Scientist: Our target is a bacterial protein containing a polymerase nucleotidyl transferase domain.

Target sequence: MKYTTKNWIDTANYDIKTAVAETRQTIKSIIRKYICNLASLGISIQKVILFGSYANGTFTKDSDIDIAVISNEFEKMRLWDKAKYLGRAARGIPYPIEAIGVSPSEFEKSRQGTLIDEVKRNGIEIQI

Starting minibinder, 83 residues: MPYLKMNDKALEKAVKELAKTNKLGREIYEKAKKFAEYMGTDNLAEMLREEIVKVQYQTENEEEFENFIKLLTKKVKEYEKLQ

Here is the predicted structure of the unmutated complex.
């Protein structure tokens, strides 16, 4: 049996693809746990969208998991109350989640050039 | 939650300075700056307040957080007196 440079390259590419797929599976599991925590606090989530470095594949070991969480409960909530629930839901999760809380009205009415518009255009919806 | 009522510029300067020597201050400052840049906003103080609130309710090390708040409060008072 003879080894060639092509065999090593193909093996390396396969290992990288497998590692990325496992990272994505782990990220989804973490996000779903976070969503469950929000639900237990009374914040039912209608949609969750991954954005930032984990969505575009530029993440590093130190990157946050950036998500937008859309909930009817946020329609009449003050900014600080949203931050409270988003922080509390992250307690006990061993990965750094940075969540933004968005009402369905804010999500539908987003304007070009805003973070919410970028989330809508370039984010990856996570099935919950 | 005294940081919600602190002067904007004093808060920004205080957290930036604390980021040099305090682990929690560094994490808060860097995350708030990231989101301010991402959102294209000059309102760093509001991003700092939001991040501090999240940390307050996420933390399992209450002593670390209370120490950060004590240092922050002292530094903000110093900057507010300078006008």
């Amino acid at each position: 049996m003879k080894y060639t440079t092509k065999n090593w390259i193909d093996t390396a590419n396969y290992d990288i693809k497998t590692a990325v797929a496992e990272t994505r599976q782990t990220i989804k599991s973490i996000i779903r746990k976070y969503i469950c925590n929000l639900a237990s606090l009374g914040i039912s989530i209608q949609k969750v969208i991954l954005f930032g470095s984990y969505a575009n594949g530029t993440f590093t070991k130190d990157s946050d998991i950036d998500i937008a969480v859309i909930s009817n409960e946020f329609e009449k909530m003050r900014l600080w109350d949203k931050a409270k629930y988003l922080g509390r839901a992250a307690r006990g999760i061993p990965y750094p989640i940075e969540a933004i809380g968005v009402s369905p009205s804010e999500f539908e009415k987003s304007r070009q050039g805003t973070l919410i518009d970028e989330v809508k255009r370039n984010g990856i919806e996570i099935q919950i | 939650m005294p940081y919600l009522k602190m002067n904007d510029k004093a808060l920004e300067k205080a957290v930036k300075e604390l980021a040099k020597t305090n682990k929690l201050g560094r994490e808060i400052y860097e995350k708030a700056k990231k989101f301010a840049e991402y959102m294209g906003t000059d309102n760093l103080a509001e991003m700092l307040r939001e991040e501090i609130v999240k940390v307050q309710y996420q933390t399992e090390n209450e002593e670390e957080f209370e120490n950060f708040i004590k240092l922050l409060t002292k530094k903000v008072k110093e900057y507010e007196k300078l006008q």

What is the site like?

Colleague: The target offers a helical stretch from Leu79 to Ala90, a loop bearing Arg91, and acidic Asp64, Asp66 and Glu98 near hydrophobic Phe51, Ile100 and Leu115. Every structure and outcome here is computed, not measured in an assay.

Scientist: Take Glu50Gln/Tyr57Asp, in binder helix 3. Glu50 grazes target Leu79, Trp80 and Ala83; Tyr57 lies against target Lys84 and Arg88. Would switching improve predicted binding?

Colleague: No, it's a large setback, with no reliable pose. Losing the ring may matter, but the mutations are confounded.

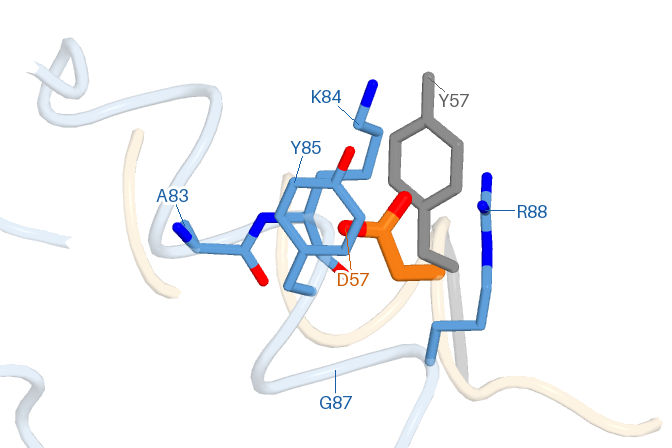
Tyr57Asp, overlaid on the earlier pose near target Lys84 and Arg88, with the old side chain gray, the new orange and target residues blue. Dashes in these pictures mark polar contacts in a single prediction; the text goes by what most predictions agree on, which may be fewer bonds.

Scientist: In Leu4Phe/Gln58Tyr, the original loop leucine touches target Trp80, and the helix 3 glutamine meets target Gly87 and Ala90. Would the modelled grip loosen?

Colleague: Yes, greatly, and the binder cannot be placed confidently. Perhaps one of the rings is too bulky.

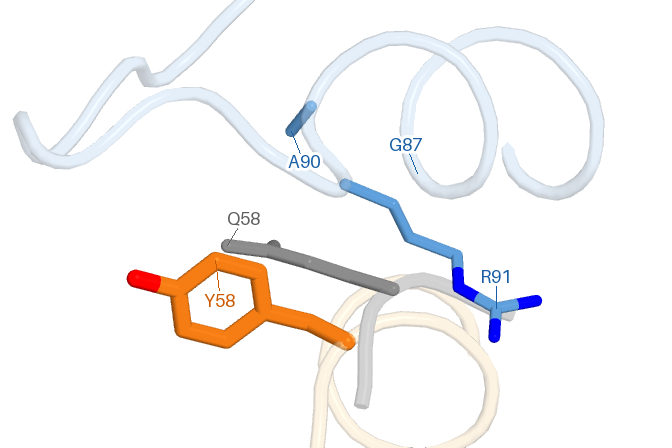
Gln58Tyr near target Gly87, Ala90 and Arg91.

Scientist: Binder Glu27, in helix 2, has no stable contact; Arg49, in helix 3, rests on target Trp80. What is the net effect of Glu27Tyr/Arg49Lys?

Colleague: A predicted gain, making this the working design. Lys49 keeps the tryptophan contact, and Tyr27 hydrogen-bonds to target Glu98. Binder Lys31 leaves Glu98 for target Asp64, while binder Glu46 reaches target Leu79. Either mutation could be responsible.

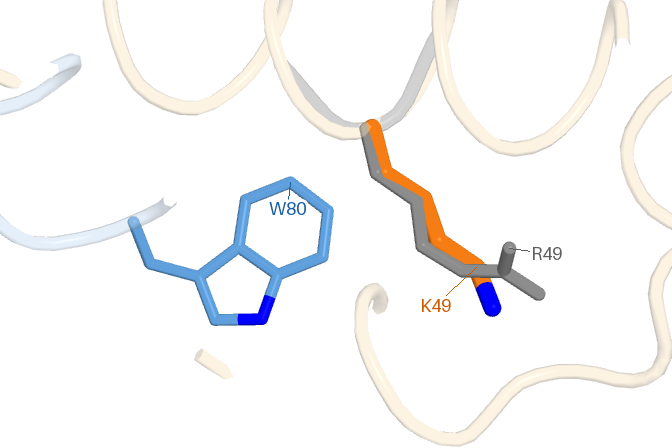
Arg49Lys beside target Trp80.

Scientist: Lys34Tyr/Glu50Asp replaces a helix 2 lysine salt-bridged to target Asp64 and Asp66, and shortens the lightly engaged glutamate. Is predicted binding about equal?

Colleague: No, it's worse. Tyr34 only hydrogen-bonds to target Asp66, and Asp50 sits near target Glu98. Lost attraction and added repulsion could both contribute.

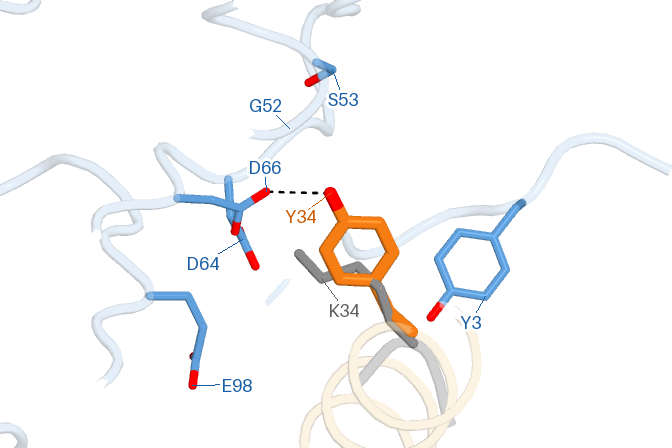
Lys34Tyr near target Asp64, Asp66 and Glu98.

Scientist: Binder Glu46 and Lys49 touch target Leu79 and Trp80, respectively. Would Glu46Trp/Lys49His be an improvement?

Colleague: No, a predicted setback. Both rings keep those partners, so the contacts don't explain it.

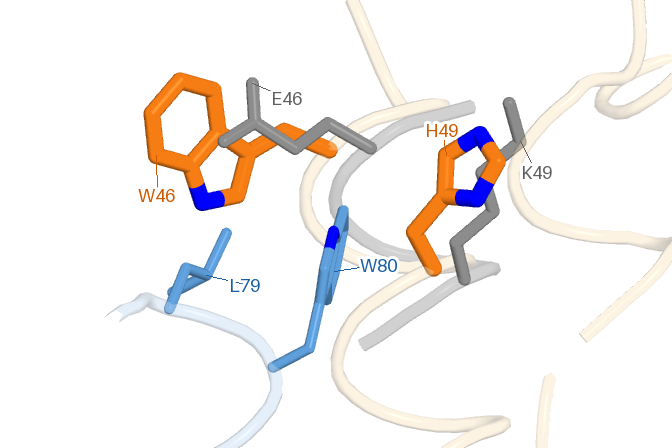
Glu46Trp/Lys49His beside target Leu79 and Trp80.

Scientist: Would Glu50Gln alone, where the binder skims target Leu79, Trp80 and Ala83, lose grip?

Colleague: No, the predicted grip holds, with the same faint contacts. The charge seems dispensable, which points to Tyr57Asp in the earlier pair.

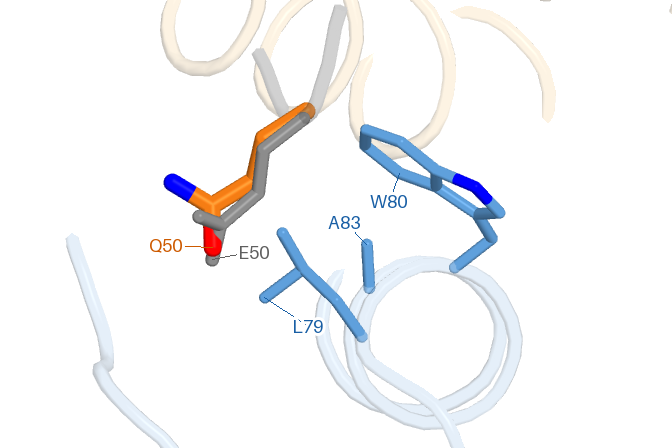
Glu50Gln near target Leu79, Trp80 and Ala83.

Scientist: What is the net effect of Lys49Ser, shortening the side chain against target Trp80?

Colleague: A loss in predicted binding. Serine still touches the ring, but lysine's long hydrocarbon stem and positive tip may suit an aromatic face better.

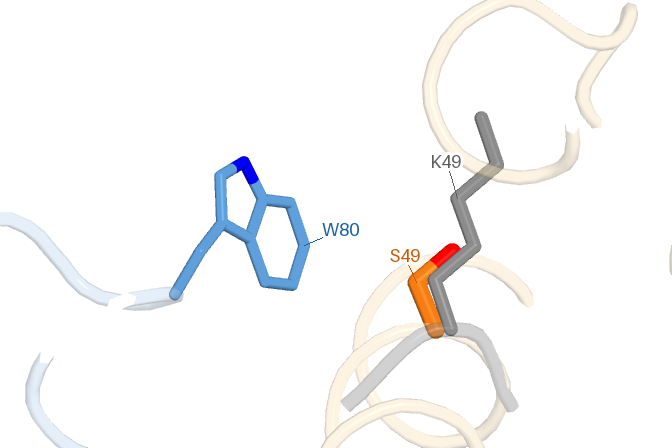
Lys49Ser beside target Trp80.

Scientist: Tyr57Gln replaces the ring against target Lys84 and Arg88. It binds about equally: true or false?

Colleague: False; it's predicted to bind far worse. Glutamine keeps both partners, touches target Gly87 and hydrogen-bonds to Arg88. Apparently that cannot replace a broad ring lying along those long side chains.

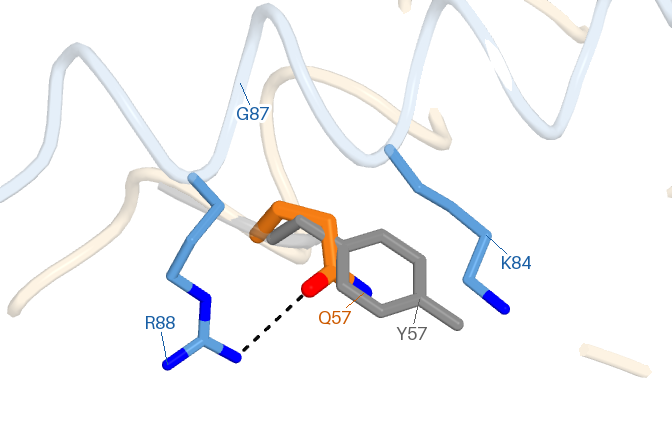
Tyr57Gln near target Lys84, Gly87 and Arg88.

Scientist: Binder Val53 nestles against target Ala83 and Lys84. Binder Glu60, in a loop, touches target Arg91 and hydrogen-bonds to Gly92's backbone. Would Val53Thr/Glu60Asp improve things?

Colleague: No, predicted binding weakens. Thr53 keeps its contacts, while Asp60 has no lasting ones. Shorter reach, or a hydroxyl in a packed spot, may be the cost.

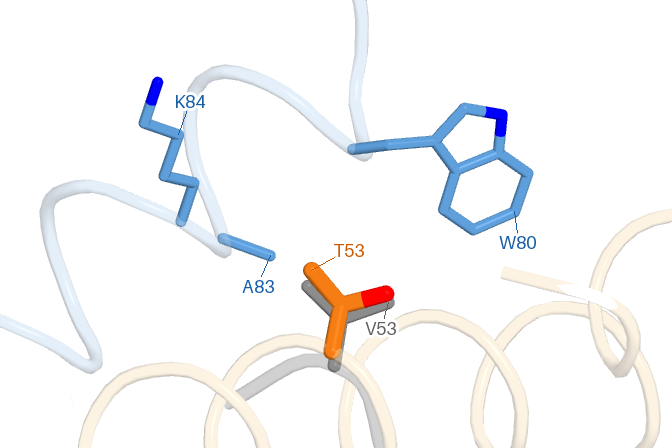
Val53Thr near target Trp80, Ala83 and Lys84.

Scientist: Tyr27Lys replaces the tyrosine hydrogen-bonded to target Glu98. Would the grip loosen?

Colleague: No, the modelled grip is about the same. Lys27 finds no regular partner, but binder Lys31 returns from target Asp64 to Glu98, perhaps compensating. This hints that Arg49Lys drove the earlier gain, without isolating it.

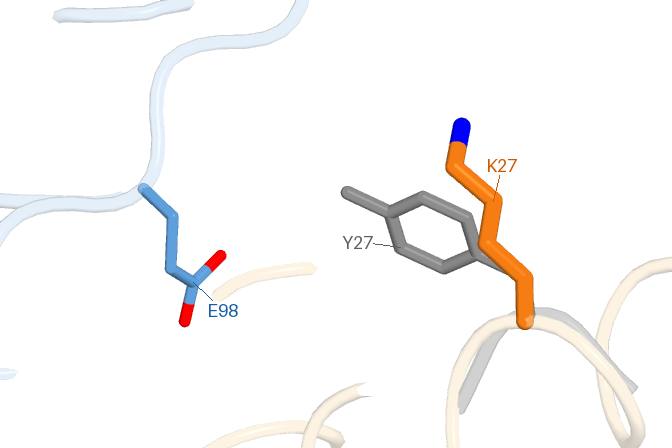
Tyr27Lys near target Glu98.

Scientist: What is the net result of Glu46Leu/Lys49Asn, again at the contacts with target Leu79 and Trp80?

Colleague: A predicted loss, though both contacts persist. That fits a preference for lysine at binder position 49, but leucine may contribute.

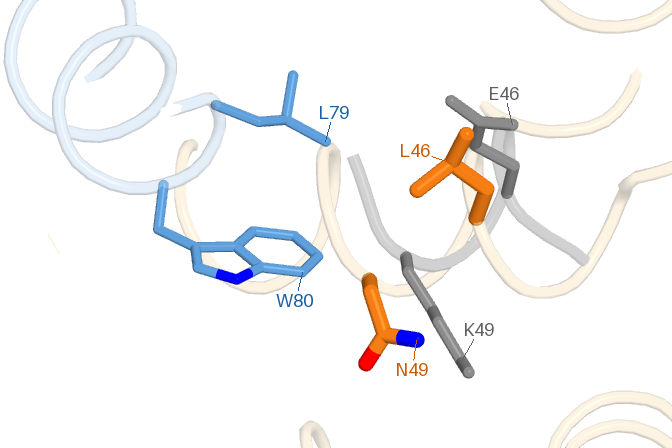
Glu46Leu/Lys49Asn beside target Leu79 and Trp80.

Scientist: Tyr57Gly/Glu60Asp removes the ring against target Lys84 and Arg88 and shortens the acid reaching target Arg91 and Gly92. Is binding comparable?

Colleague: No, it's predicted to be worse. Gly57 makes a backbone hydrogen bond to target Arg91, and Asp60 disengages. Lost packing probably hurts, though it's unclear why the drop is smaller than with Tyr57Gln.

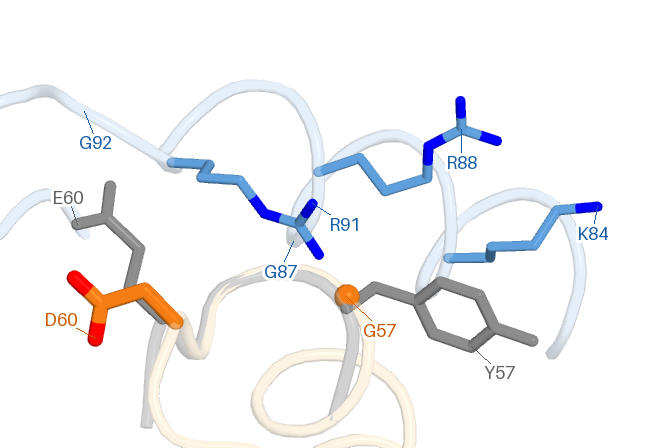
Tyr57Gly/Glu60Asp near target Lys84, Arg88, Arg91 and Gly92.

Scientist: Phe35Gln/Glu60Asn changes that same acid, plus a helix 2 ring against target Glu98 and Ile100. Would switching help?

Colleague: No, it's a lateral change in the prediction. Gln35 only brushes those partners, while Asn60 hydrogen-bonds to target Arg91. Either the ring matters little or the new bond offsets its loss.

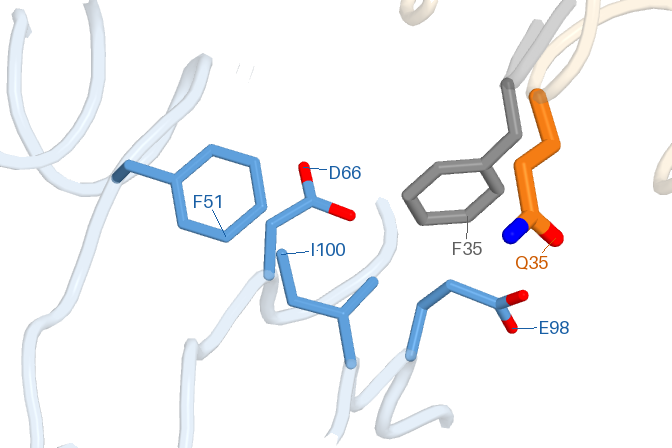
Phe35Gln near target Glu98 and Ile100.

Scientist: Binder Lys54 touches target Ala83, Leu86 and Gly87, salt-bridges Glu98 and hydrogen-bonds to Ala99's backbone. Would Lys54Ile/Tyr57Phe, also altering the ring on target Lys84 and Arg88, lose grip?

Colleague: Yes, the predicted grip loosens. Phe57 preserves the ring's contacts, but Ile54 keeps only Ala83 and Gly87. Losing lysine's polar bonds is the likelier cause, even though binder Lys31 switches to target Glu98.

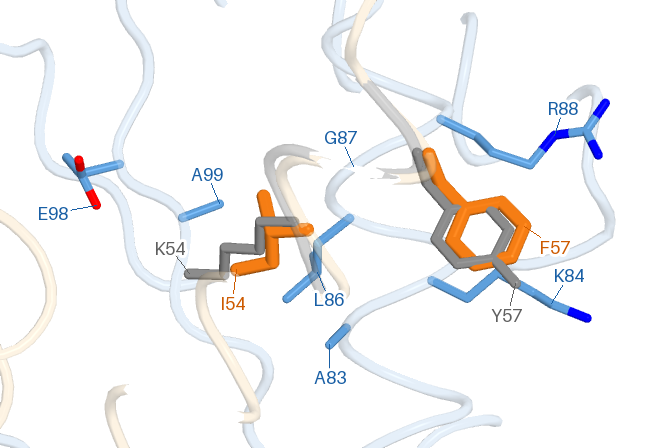
Lys54Ile/Tyr57Phe near target Ala83, Lys84, Arg88 and Glu98.

Scientist: Binder Lys49 meets target Trp80, and binder Gln58 meets target Gly87 and Ala90. What is the net effect of Lys49Arg/Gln58Leu?

Colleague: A large predicted loss. Those contacts remain, and Leu58 adds packing and a backbone hydrogen bond with target Arg91, but binder Glu60 loses Arg91 and Gly92. That disruption and the return to arginine may both cost something.

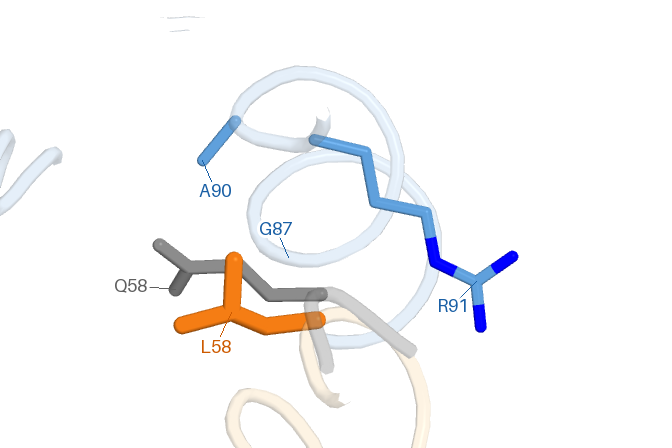
Gln58Leu near target Gly87, Ala90 and Arg91.

Scientist: In binder helix 2, Ala32 has no stable contact and Tyr38 leans on target Phe51 and Leu115. Ala32Gly/Tyr38Leu binds about equally: true or false?

Colleague: False; it's predicted to bind better and becomes the working design. Gly32 stays unengaged, and Leu38 touches target Leu115. Leucine may suit that hydrophobic patch, but no added contact explains the gain, and neither mutation is isolated.

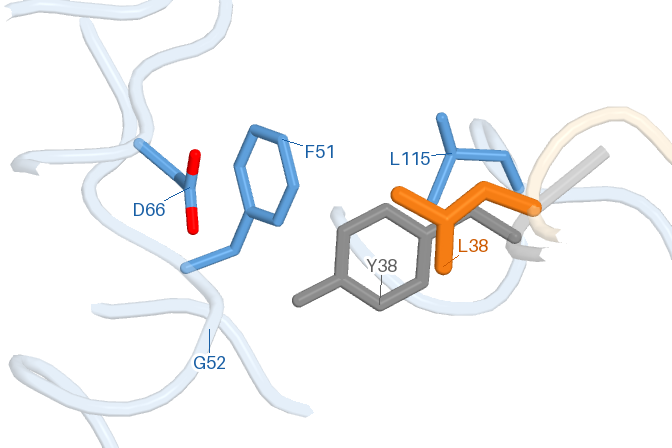
Tyr38Leu near target Phe51 and Leu115.

Scientist: Would Glu50Tyr, replacing the glutamate that grazes target Leu79, Trp80 and Ala83, improve on that?

Colleague: Yes, a predicted improvement, and it carries forward. Tyr50 settles against Leu79 and Ala83, probably covering nonpolar surface better. Binder Lys31 takes over target Glu98 from binder Tyr27 and Phe35, and binder Met39 leaves target Leu115.

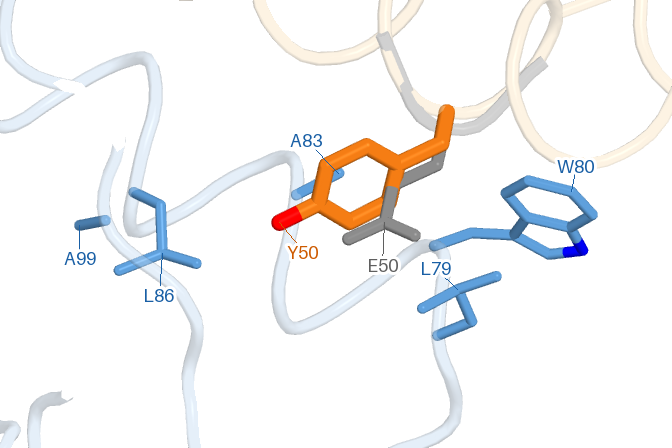
Glu50Tyr near target Leu79, Trp80 and Ala83.

Scientist: Would Tyr50Asp, replacing that ring against target Leu79 and Ala83, loosen the grip?

Colleague: Yes, the modelled grip weakens. Asp50 touches target Trp80 instead. Binder Met39 regains target Leu115, and binder Lys54 regains target Leu86 and Ala99, but these apparently cannot make up for the ring.

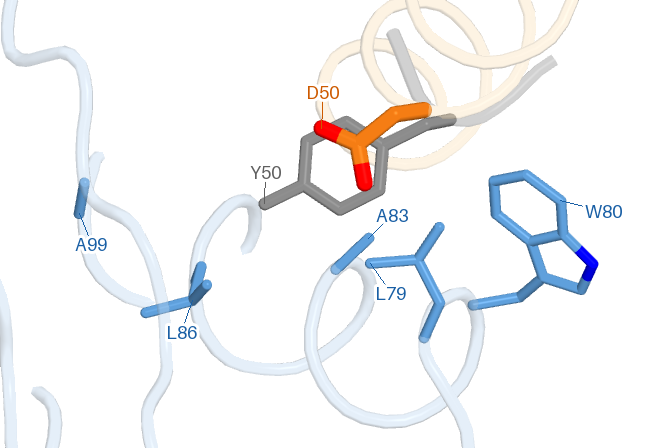
Tyr50Asp near target Leu79, Trp80 and Ala83.

Scientist: In the working design, Lys54 touches target Ala83 and salt-bridges Glu98, while binder Gln56 brushes target Arg91. What is the net effect of Lys54Ser/Gln56Trp?

Colleague: A large predicted loss, with no dependable pose. Serine is probably too short to reach the acid, and tryptophan's bulk may also interfere.

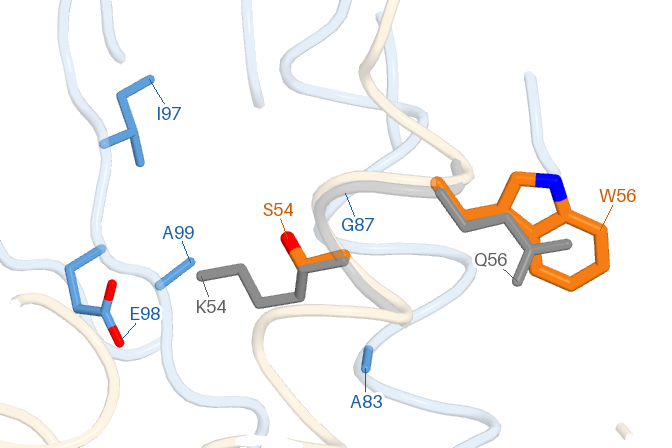
Lys54Ser/Gln56Trp near target Ala83, Gly87 and Glu98.

Scientist: Which design is best overall?

Colleague: Glu27Tyr/Ala32Gly/Tyr38Leu/Arg49Lys/Glu50Tyr. It has a confidently modelled interface and is predicted to bind far better than the start.

Its sequence: MPYLKMNDKALEKAVKELAKTNKLGRYIYEKGKKFAELMGTDNLAEMLKYEIVKVQYQTENEEEFENFIKLLTKKVKEYEKLQ

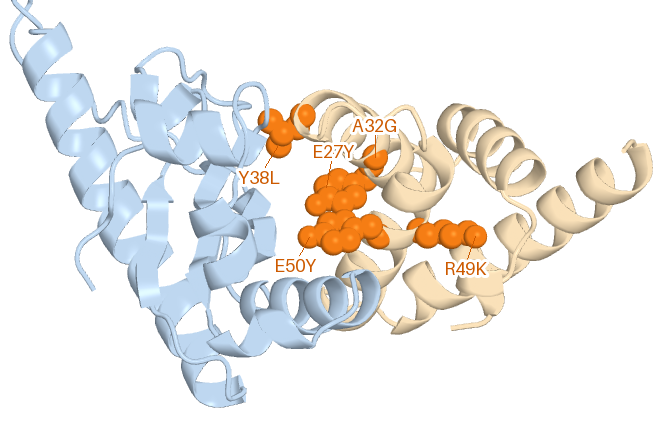
The final complex, with the target pale blue, the binder pale orange and side chains that differ from the start as orange spheres.

Scientist: So what does this target want from a binder?

Colleague: The predictions favor a helix 3 with aromatic rings at position 50, against target Leu79 and Ala83, and at 57, along target Lys84 and Arg88, plus lysine at 49 against target Trp80.

Less certainly, because the evidence comes from paired mutations, they favor binder Lys34 and Lys54 facing the target's acids, Leu38 on the hydrophobic patch together with Gly32, and keeping Val53 and Gln58. Binder positions 27 and 35 look more tolerant.

They argue against small or polar replacements for the rings at 50 and 57, aspartate at 60, and trading away the lysines at 34, 49 or 54. An extra hydrogen bond need not repay the loss of a well-placed ring.